Binder design against a RelE/ParE family toxin

The starting design is an antibody Fv with both chains resting on its target, a type II toxin-antitoxin system RelE/ParE family toxin from Leptolyngbyaceae. All structures and binding outcomes here are computer predictions, not measurements.

Target: MARRYVITTPANQDLEEILRGIADRSSFDNADRFLKQFNDKLKNIVAFPNLGKSQREWGENYRSLILNNYLIVYRVTDELVEVLRVVSGYRDLDTLFEDN

Starting design: VH: DVQLQESGPSLVKPSQTLSLTCSVTGDSVTGGGWSWIRKFPGNRLEYMGYVISRRVTFYNPSLKSRISITRDTSKNQYYLDLNSVTTEDTATYYCANLALDYWGQGTLVTVSA VL: DIVLTQSPATLSVTPGNSVSLSCRASQSVFTSLHWYQQKSHESPRLLIKYADELESGIPSRFSGSGSGTDFTLSINSVETEDFGMYFCQQDASTLFTFGGGTKLEIK

The predicted pose of the binder on its target:
Amino acid sequence: MARRYVITTPANQDLEEILRGIADRSSFDNADRFLKQFNDKLKNIVAFPNLGKSQREWGENYRSLILNNYLIVYRVTDELVEVLRVVSGYRDLDTLFEDN
Amino acid sequence: DVQLQESGPSLVKPSQTLSLTCSVTGDSVTGGGWSWIRKFPGNRLEYMGYVISRRVTFYNPSLKSRISITRDTSKNQYYLDLNSVTTEDTATYYCANLALDYWGQGTLVTVSA
Amino acid sequence: DIVLTQSPATLSVTPGNSVSLSCRASQSVFTSLHWYQQKSHESPRLLIKYADELESGIPSRFSGSGSGTDFTLSINSVETEDFGMYFCQQDASTLFTFGGGTKLEIK
């Protein structure tokens, strides 16, 4: 059975900021390549949710996986993969989910 | 341009802790994630783990509780500590960024009595 | 662990000829497959990222192809500086793994 996925509002905002940053400091072509890489990684996550590292400190069923120099944070339930955040090392990762 | 440089002992005795330093220049260590990789005799490469922040790390399960990767932002360095080494830990050790597109030059560490 | 199997283990070639190196993954890595060159006494050098994206500063005689489980690195008209080891690496999973390498040597 195919698992569904959603990209949360915070994760969409993260992705938009990353793509804008790449387009500004490099090119639109490189931003498009990153978006393709993200979509391919998302397909990988949906097919094999347990490939990511378990992140129980952040929440039950939370996992993370590396894309380039970014961390994709997602949550897995029986029928759903939720992309929660897409973050770099410049964010305060130690406090990312402490206020939820 | 990011540059990475490994430093530490070239000879370590069995059961001791192997401690290596990676000095980062051309970027802040807080600006990304940082990796350790090793290459055994016979050309086998093994990813050891990464540090992104104090709480956000990953360690290869094959190294279990023997490995620790930490950073010191004031010195712009990050570190590898590998406990209870054996001769099987003899390898060339590399530091690299998370995307593995910048590598140090490597340092050979021999574990021998 | 995702196992990457490279073939051949050694490839002898006369400069000027073209070669292809193979990397096969034990499960799909989609396009999360990268190629490195390592010459004697040097660190690995990234050549190709995400299966087919040539890294900045790498000669255009290098190219990559494939997706899923089967990947190829091609070198068109091998030059003498191309001799050395070539590794594939995947980051589709949390634990990155490398292939066993292909040694490219002069015939």
């Amino acid at each position: 059975m195919a698992r569904r996925y959603v990209i949360t509002t915070p994760a969409n905002q993260d992705l938009e900021e990353i793509l804008r940053g790449i387009a500004d400091r490099s090119s639109f072509d490189n931003a498009d390549r990153f978006l393709k890489q993200f979509n391919d990684k998302l397909k990988n996550i949906v097919a094999f949710p347990n490939l990511g590292k378990s992140q129980r400190e952040w929440g039950e069923n939370y996992r993370s996986l590396i894309l380039n120099n970014y961390l994709i944070v997602y949550r897995v339930t029986d029928e759903l993969v939720e992309v929660l955040r897409v973050v770099s090392g410049y964010r305060d990762l130690d406090t990312l989910f402490e206020d939820n | 341009d990011v540059q990475l440089q490994e430093s530490g002992p070239s000879l370590v005795k069995p059961s001791q802790t192997l401690s290596l330093t990676c000095s980062v220049t051309g970027d802040s260590v807080t600006g990304g994630g940082w990796s350790w990789i090793r290459k055994f005799p016979g050309n086998r490469l093994e990813y050891m783990g990464y540090v992104i922040s104090r709480r956000v790390t990953f360690y290869n399960p094959s190294l279990k509780s023997r490995i620790s990767i930490t950073r010191d932002t004031s010195k712009n360095q990050y570190y590898l500590d590998l406990n209870s080494v054996t001769t099987e830990d003899t390898a060339t050790y590399y530091c690299a960024n998370l995307a593995l597109d910048y590598w140090g030059q490597g340092t050979l560490v021999t574990v021998s009595a | 662990d995702i196992v990457l199997t490279q073939s051949p283990a050694t490839l002898s070639v006369t400069p000027g000829n073209s070669v292809s190196l193979s990397c096969r993954a034990s499960q799909s890595v989609f396009t999360s497959l990268h190629w490195y060159q390592q010459k004697s006494h040097e660190s690995p050098r990234l050549l190709i990222k995400y299966a087919d994206e040539l890294e900045s500063g790498i000669p255009s005689r290098f190219s990559g192809s494939g997706s899923g489980t089967d990947f190829t690195l091609s070198i068109n008209s091998v030059e003498t500086e191309d001799f050395g080891m070539y590794f594939c690496q995947q980051d589709a999973s949390t634990l990155f793994t490398f292939g066993g390498g292909t040694k490219l040597e002069i015939k």

Binder residues carry H: for the heavy chain or L: for the light chain, and target residues have no prefix. Numbering runs sequentially along each chain.

In the middle of the interface, H:Tyr50, H:Leu98 and L:Phe96 gather around Ile66, while H:Ala99 lies against Asn68 and makes a backbone hydrogen bond to Asn69. CDR-H2 covers Leu93 and Asp94. The light chain meets the helix running from Arg33 to Asn44, where L:Asp91 forms a salt bridge with Lys41. Each variant is built on and compared with the working design, the best one so far.

1. Problem: What do H:Thr30Ser, H:Thr57Gln and L:Phe30Ala do together? Solution: They are expected to reduce affinity and are dropped. In CDR-L1, L:Phe30 lies against Lys43, Asn44 and Phe48, whereas alanine reaches only Asn44. H:Leu98 also loses its contact with Asn69. Both replaced heavy-chain positions merely graze the target before and after, so the very small side chain at L:30 is a plausible cause.

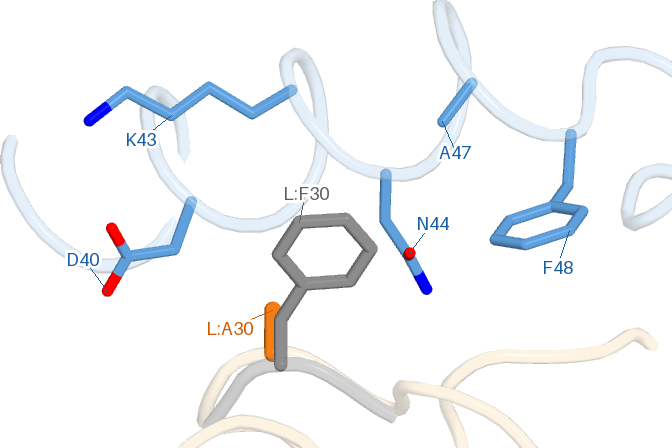
L:Phe30Ala beside Lys43, Asn44 and Phe48, with the old side chain gray, the new one orange and target residues blue. In every panel, a dashed line is a polar contact in that particular model; the text counts only contacts that most of the models share.

2. Problem: How does a variant with H:Thr30Ile, H:Leu98Ile and L:Ser32Gly fare? Solution: Predicted binding is essentially unchanged, and the working design stays. H:Ile30 gains packing against Arg91. However, H:Ile98 keeps Ile66 but not Asn69, H:Ala99 loses its bond to Asn69, and glycine lacks the hydrogen bond L:Ser32 makes to Lys41. The gain may offset the losses.

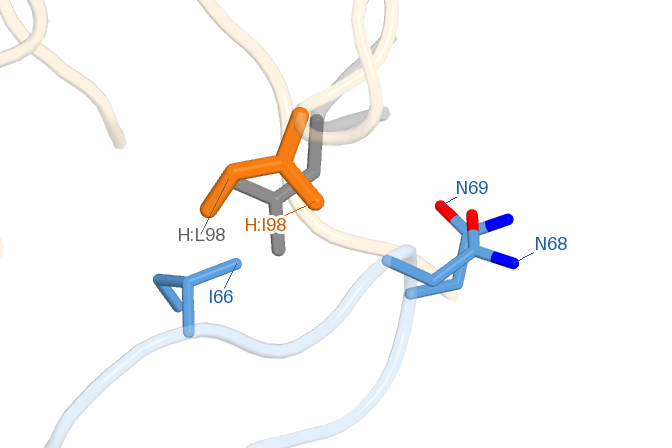
H:Leu98Ile with Ile66, Asn68 and Asn69.

3. Problem: What follows from H:Thr30Leu, H:Tyr50Phe and H:Leu98Ile? Solution: The set is predicted to destabilize the complex and is not kept. As in variant 2, H:30 gains Arg91 while CDR-H3 loses its hold on Asn69. H:Phe50 still meets Ile66, and H:Ile52 picks up Tyr90. The missing tyrosine hydroxyl could matter, but the contacts do not clearly explain the decline.

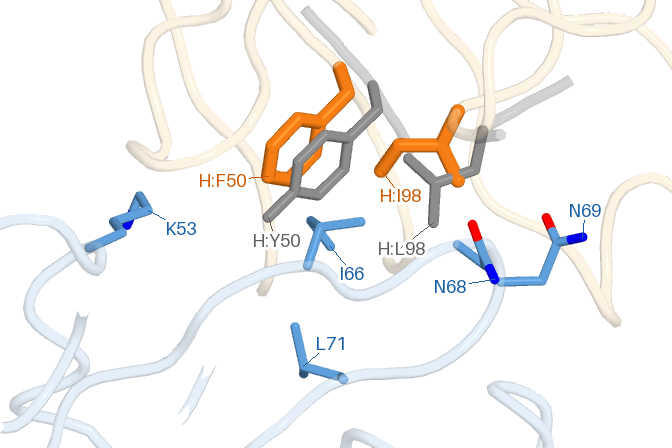
H:Leu98Ile and H:Tyr50Phe near Lys53, Ile66 and Asn69.

4. Problem: What is the effect of H:Ala99Arg, L:Ser28Tyr and L:Thr31Ser? Solution: They are expected to hurt badly and are discarded. The variant has no reliable modelled placement, so its contacts are unknown. Beforehand, L:Ser28 skims Phe48, L:Thr31 bonds to Asp40, and H:Ala99 sits against Asn68 and Asn69. A long, charged arginine may not fit where that alanine does.

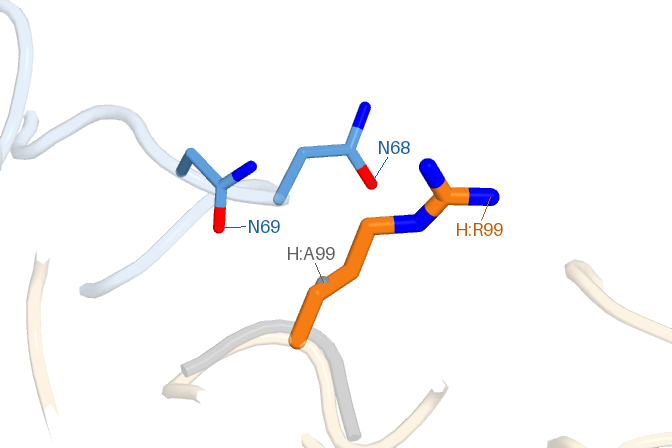
H:Ala99Arg next to Asn68 and Asn69.

5. Problem: How does binding respond to H:Gly32Asn, H:Ile52Leu and H:Thr57Lys? Solution: These replacements are expected to enhance affinity, and all enter the working design. In CDR-H2, H:Ile52 packs only against Leu93, while leucine also reaches Leu71 and Tyr90. Neighboring H:Ser53 now rests on Leu93 too. H:Asn32 gains just a faint touch on Tyr90, and H:57 remains marginal at Lys53. Leucine branches farther from the backbone than isoleucine, which probably suits this hydrophobic patch, though its contribution is not isolated.

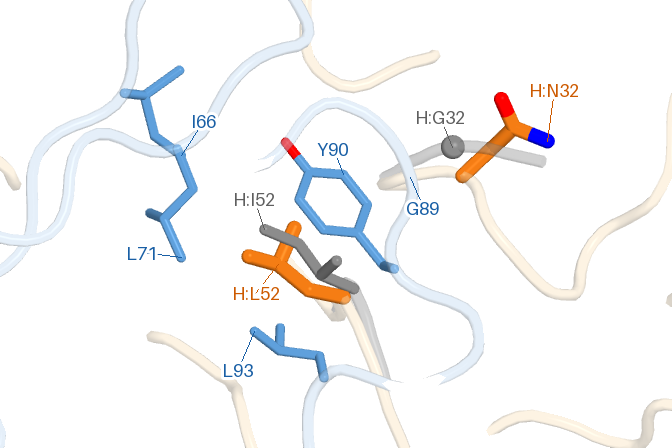
H:Ile52Leu and H:Gly32Asn among Leu71, Tyr90 and Leu93.

6. Problem: What happens with L:Phe30Tyr, L:Thr31Arg and L:Ala92Asn? Solution: The combination is predicted to diminish binding sharply and is set aside. No trustworthy bound structure emerges. In the working design, L:Phe30 covers Lys43, Asn44, Ala47 and Phe48, L:Thr31 bonds to Asp40, and L:Ala92 brushes Lys41, Asn44, Leu51 and Leu65. Every replacement adds bulk, so crowding is a reasonable guess.

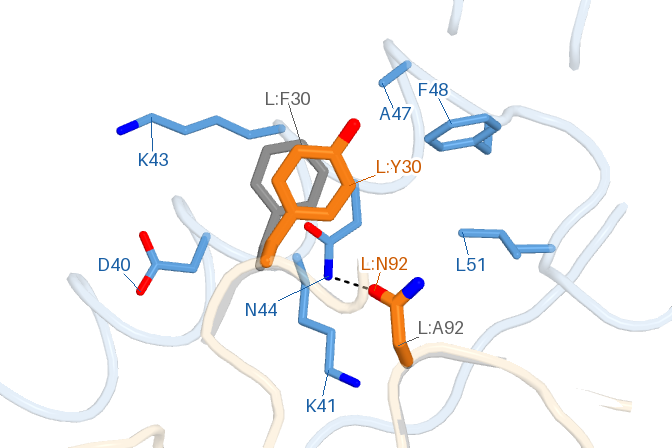
L:Phe30Tyr and L:Ala92Asn near Lys41, Asn44, Phe48 and Leu51.

7. Problem: What about L:Phe30Leu, L:Thr31Arg and L:Ser93Ile? Solution: They are expected to reduce affinity greatly, so the working design stands. Again the binder cannot be placed with confidence. L:Ser93 originally just skirts Leu51 and Leu65. L:Thr31Arg is shared with variant 6, suggesting that arginine cannot stand in for a short hydroxyl side chain at Asp40 despite its complementary charge, although it is never tested alone.

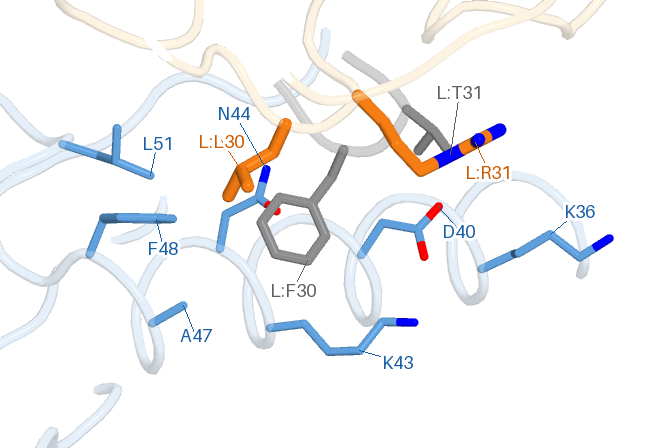
L:Phe30Leu and L:Thr31Arg facing Lys36, Asp40, Asn44 and Phe48.

8. Problem: What do H:Asp101Glu and L:Ser93Ala bring? Solution: The pair is predicted to stabilize the complex and is carried forward. H:Asp101 in CDR-H3 has no lasting target contact, but glutamate, one methylene longer, hydrogen-bonds to Asn69. In CDR-L3, alanine settles against Leu51, which serine only grazes. H:Thr30 also gains a backbone hydrogen bond to Arg91. Longer polar reach and a better nonpolar match may both contribute.

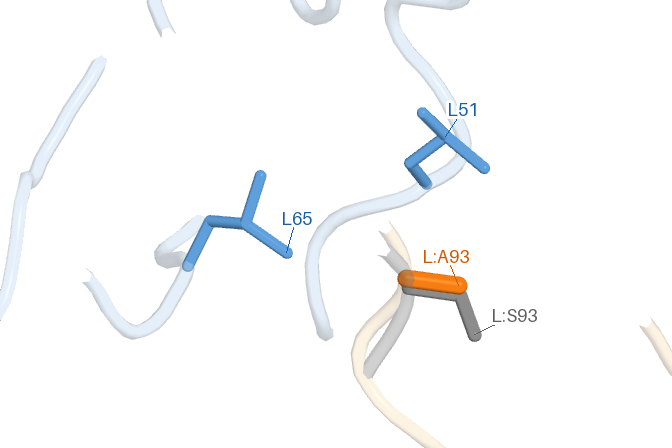
L:Ser93Ala beside Leu51 and Leu65.

9. Problem: How do H:Gly31Arg, H:Arg54Lys and H:Glu101Ile affect the complex? Solution: They are predicted to destabilize it severely and are rejected. H:Gly31 shares a main-chain hydrogen bond with Tyr90, which arginine hardly touches, and isoleucine cannot replace the glutamate's bond to Asn69. H:54 stays peripheral to Asp94. Also lost are the bonds from H:Thr30 to Arg91 and H:Ala99 to Asn69, and H:Leu98 packing against Tyr90. Glycine may permit a close approach that arginine prevents.

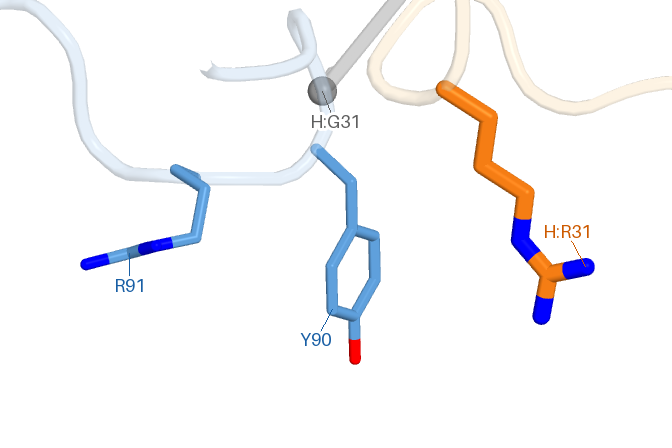
H:Gly31Arg with Tyr90 and Arg91.

10. Problem: What results from H:Tyr50Phe, H:Leu98Ser and L:Tyr50Trp? Solution: This set is expected to hurt considerably and is not adopted. H:Ser98 trades leucine's packing against Ile66, Asn69 and Tyr90 for a hydrogen bond to the Asn68 backbone. L:Trp50 keeps Gln37 and Leu67 and adds Lys41, but loses tyrosine's bond to that same backbone. H:Phe50 retains Ile66. New bonds to Lys53 and Asn44 appear elsewhere, yet H:Gly31 and H:Leu52 let go of Tyr90, and H:Thr30 loses its bond to Arg91. The added polar contacts apparently cannot repay these losses.

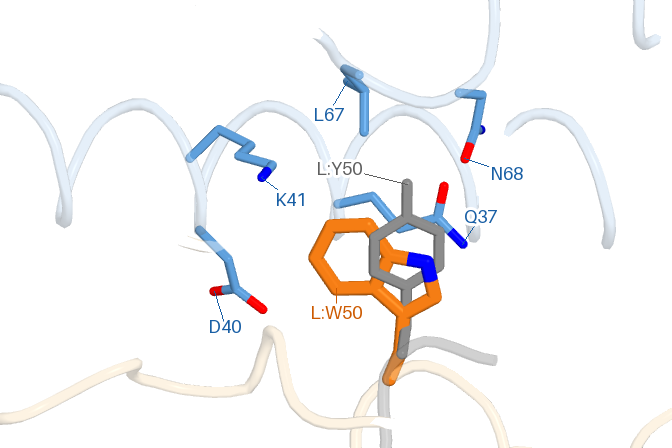
L:Tyr50Trp among Gln37, Lys41, Leu67 and Asn68.

11. Problem: How does the pair H:Arg55Tyr and L:Phe30Met perform? Solution: It is predicted to diminish binding steeply, and neither replacement stays. H:Tyr55 preserves the packing and backbone bond at Asp94, and H:Arg54 adds a backbone bond there. L:Met30 keeps Lys43 and Asn44 but not Ala47 or Phe48. H:Thr30 loses its bond to Arg91, and H:Leu98 parts from Tyr90. Removing a positive charge near acidic Asp94 may be costly, but the contacts single out no cause.

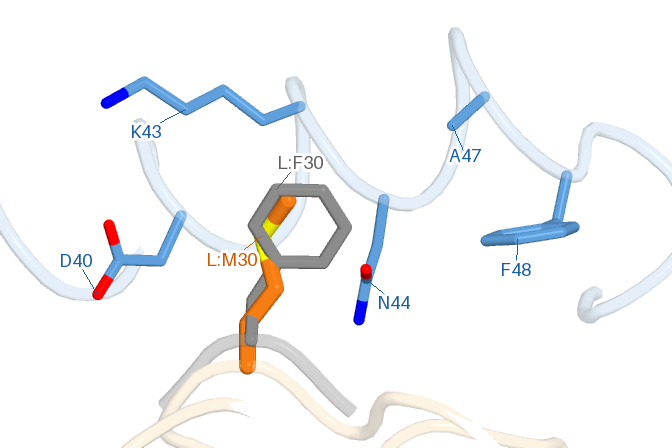
L:Phe30Met alongside Lys43, Asn44, Ala47 and Phe48.

12. Problem: What comes of H:Arg54Gln, H:Ala99Thr and L:Ala92Trp? Solution: They are expected to reduce affinity drastically and are dropped. The modelled binding position is too uncertain to give new contacts. H:Arg54 scarcely meets Asp94 to begin with, but H:Ala99 lies against Asn68, and L:Ala92 is ringed by Lys41, Asn44, Leu51 and Leu65. Together with variants 4 and 6, this suggests little spare room at these alanines.

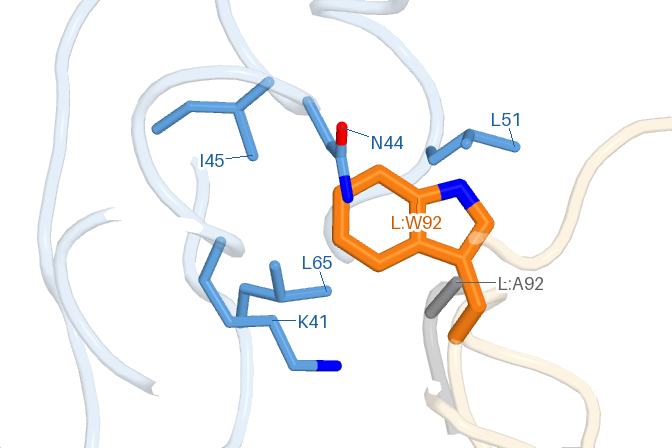
L:Ala92Trp amid Lys41, Asn44, Ile45, Leu51 and Leu65.

13. Problem: What changes with H:Ser28Leu, H:Leu52Tyr and L:Ser32Asn? Solution: The trio is predicted to destabilize the complex greatly and is left behind. H:Tyr52 keeps Leu93, meets Ser88 and Gly89, and bonds to the Asn69 and Gly89 backbones, but gives up Leu71 and Tyr90. Other heavy-chain contacts with Tyr90 and Arg91 disappear, including the faint one from H:28, while L:Asn32 maintains the bond to Lys41. The larger ring may displace the loops around Tyr90.

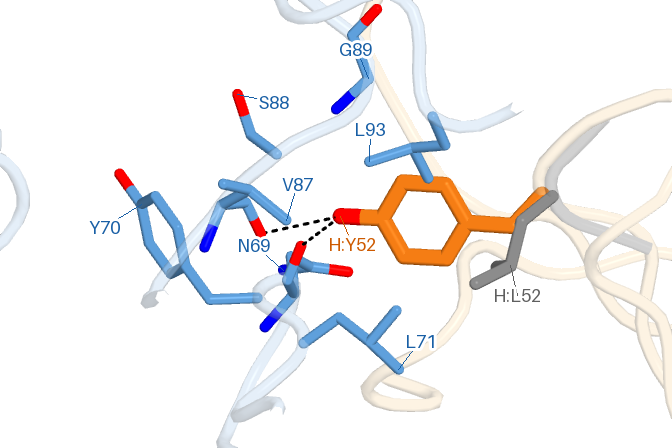
H:Leu52Tyr near Asn69, Leu71, Ser88, Gly89 and Leu93.

14. Problem: How do L:Val29Ile, L:Phe30Val and L:Thr31Ser fare? Solution: They are predicted to boost binding and join the working design. L:Val30 gives up Lys43, Ala47 and Phe48, keeps Asn44 and adds Asp40. L:Ser31 preserves the hydrogen bond to Asp40, L:29 still only brushes Asn44, and L:Ser28 gains a backbone bond to Asn44. The slimmer loop may sit better against the helix. The aromatic ring is evidently dispensable in this setting, and L:Thr31Ser now looks an unlikely culprit in variant 4.

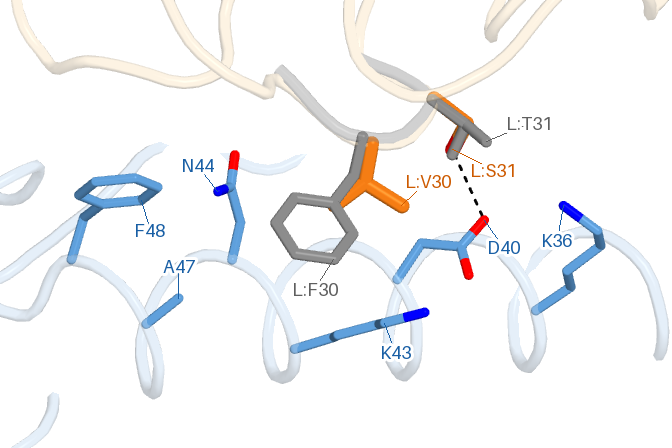
L:Phe30Val and L:Thr31Ser with Asp40, Lys43, Asn44 and Phe48.

15. Problem: What do H:Leu98Phe and L:Ser28Gly do? Solution: They are expected to hurt severely, leaving the working design as it is. The variant yields no dependable bound arrangement. H:Leu98 fits among Ile66, Asn69 and Tyr90, where a rigid ring may be too large. Glycine could also loosen the backbone through which L:Ser28 bonds to Asn44.

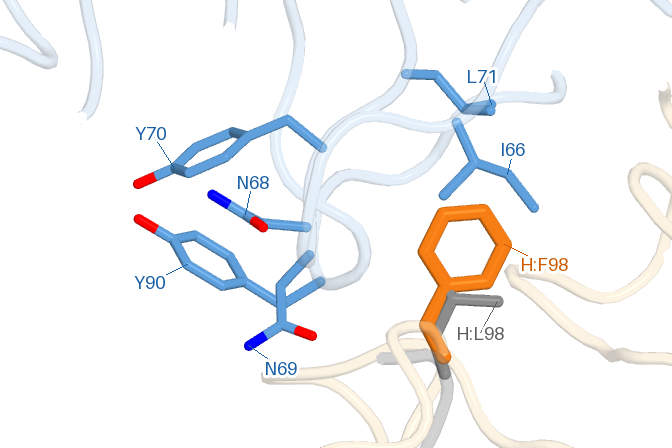
H:Leu98Phe among Ile66, Asn69, Leu71 and Tyr90.

16. Problem: What is the outcome of H:Ser28Asn, H:Leu52Gly and H:Arg54Lys? Solution: The set is predicted to diminish binding greatly and is not retained. Glycine removes the side chain that packs against Leu71, Tyr90 and Leu93, leaving only glancing contact with Gly89 and Tyr90. H:28 and H:54 lose their weak touches on Arg91 and Asp94. H:Thr30 leaves Arg91, and the bonds from H:Gly31 to Tyr90 and H:Ser53 to Asp94 vanish. Although L:Gln27 gains Phe48, the emptied hydrophobic patch probably matters more.

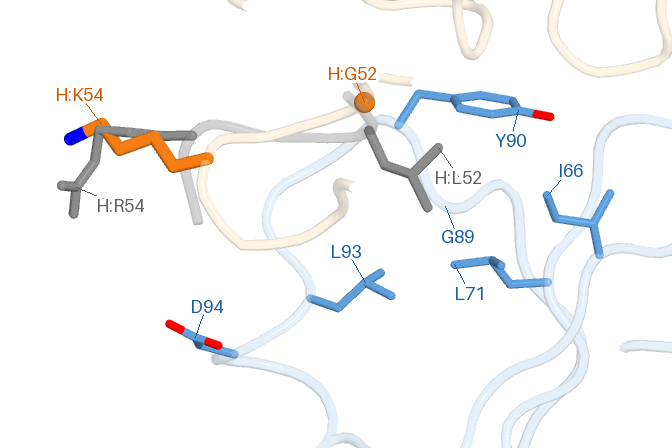
H:Leu52Gly and H:Arg54Lys near Leu71, Tyr90, Leu93 and Asp94.

17. Problem: How does the design respond to H:Tyr50Ala, L:Glu53Ala and L:Phe96Trp? Solution: These replacements are expected to reduce affinity sharply and are discarded. Where the variant would sit is unclear. H:Tyr50 and L:Phe96 both press on Ile66, so shrinking one and enlarging the other may spoil that fit. Alanine also lacks the side chain with which L:Glu53 lies along Arg33 and bonds to Gln37.

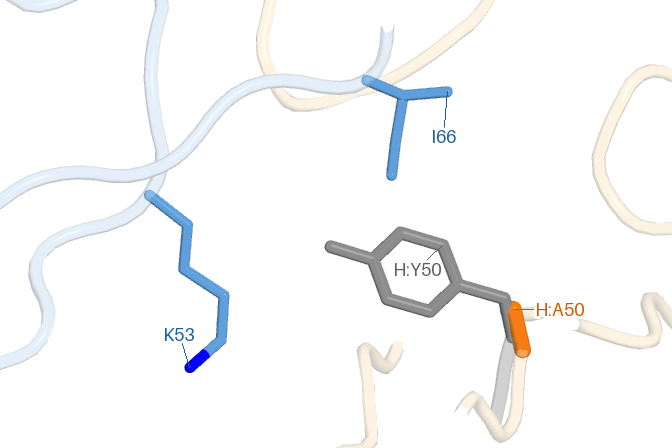
H:Tyr50Ala near Lys53 and Ile66, with the variant overlaid on the working design's pose.

The best design overall is variant 14, which also carries the replacements of variants 5 and 8. It is predicted to bind far better than the starting design, and its interface is modelled with confidence.

Final design: VH: DVQLQESGPSLVKPSQTLSLTCSVTGDSVTGNGWSWIRKFPGNRLEYMGYVLSRRVKFYNPSLKSRISITRDTSKNQYYLDLNSVTTEDTATYYCANLALEYWGQGTLVTVSA VL: DIVLTQSPATLSVTPGNSVSLSCRASQSIVSSLHWYQQKSHESPRLLIKYADELESGIPSRFSGSGSGTDFTLSINSVETEDFGMYFCQQDAATLFTFGGGTKLEIK

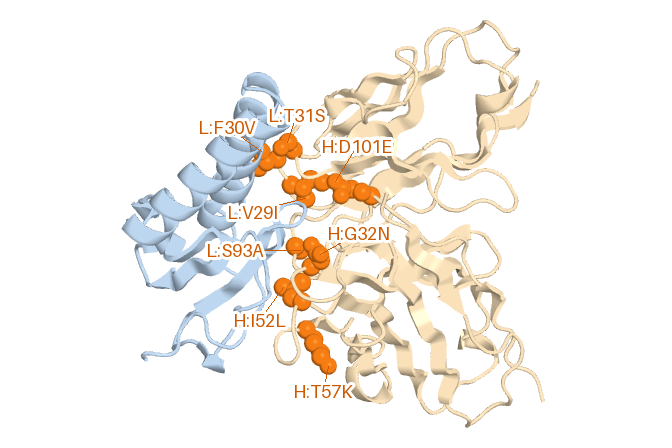
The whole final complex, with the target pale blue, the binder pale orange and side chains that differ from the start as orange spheres.

The predictions favor a closely fitted hydrophobic center: aromatic H:Tyr50 and L:Phe96 on Ile66, with leucines at H:52 and H:98 together covering Ile66, Leu71, Tyr90 and Leu93. Around it, they favor glycine at H:31 against the Tyr90 backbone, H:Ser53 and H:Arg55 at Asp94, and a glutamate at H:101 long enough to reach Asn69. On the light chain, the preferred design places compact L:Val30 and short hydroxyl side chains at L:31 and L:32 along the helix. It retains acidic L:Asp91 at Lys41, L:Tyr50 at Asn68, and L:Thr94 at Leu51 and Lys53, and has small alanines at L:92, L:93 and H:99.

Because the replacements come in groups, the cautions are inferences. The predictions disfavor enlarging those alanines, putting arginine at H:31 or L:31, and exchanging either central leucine for an aromatic or very small residue. New hydrogen bonds do not appear to compensate when the packing around Tyr90 is lost.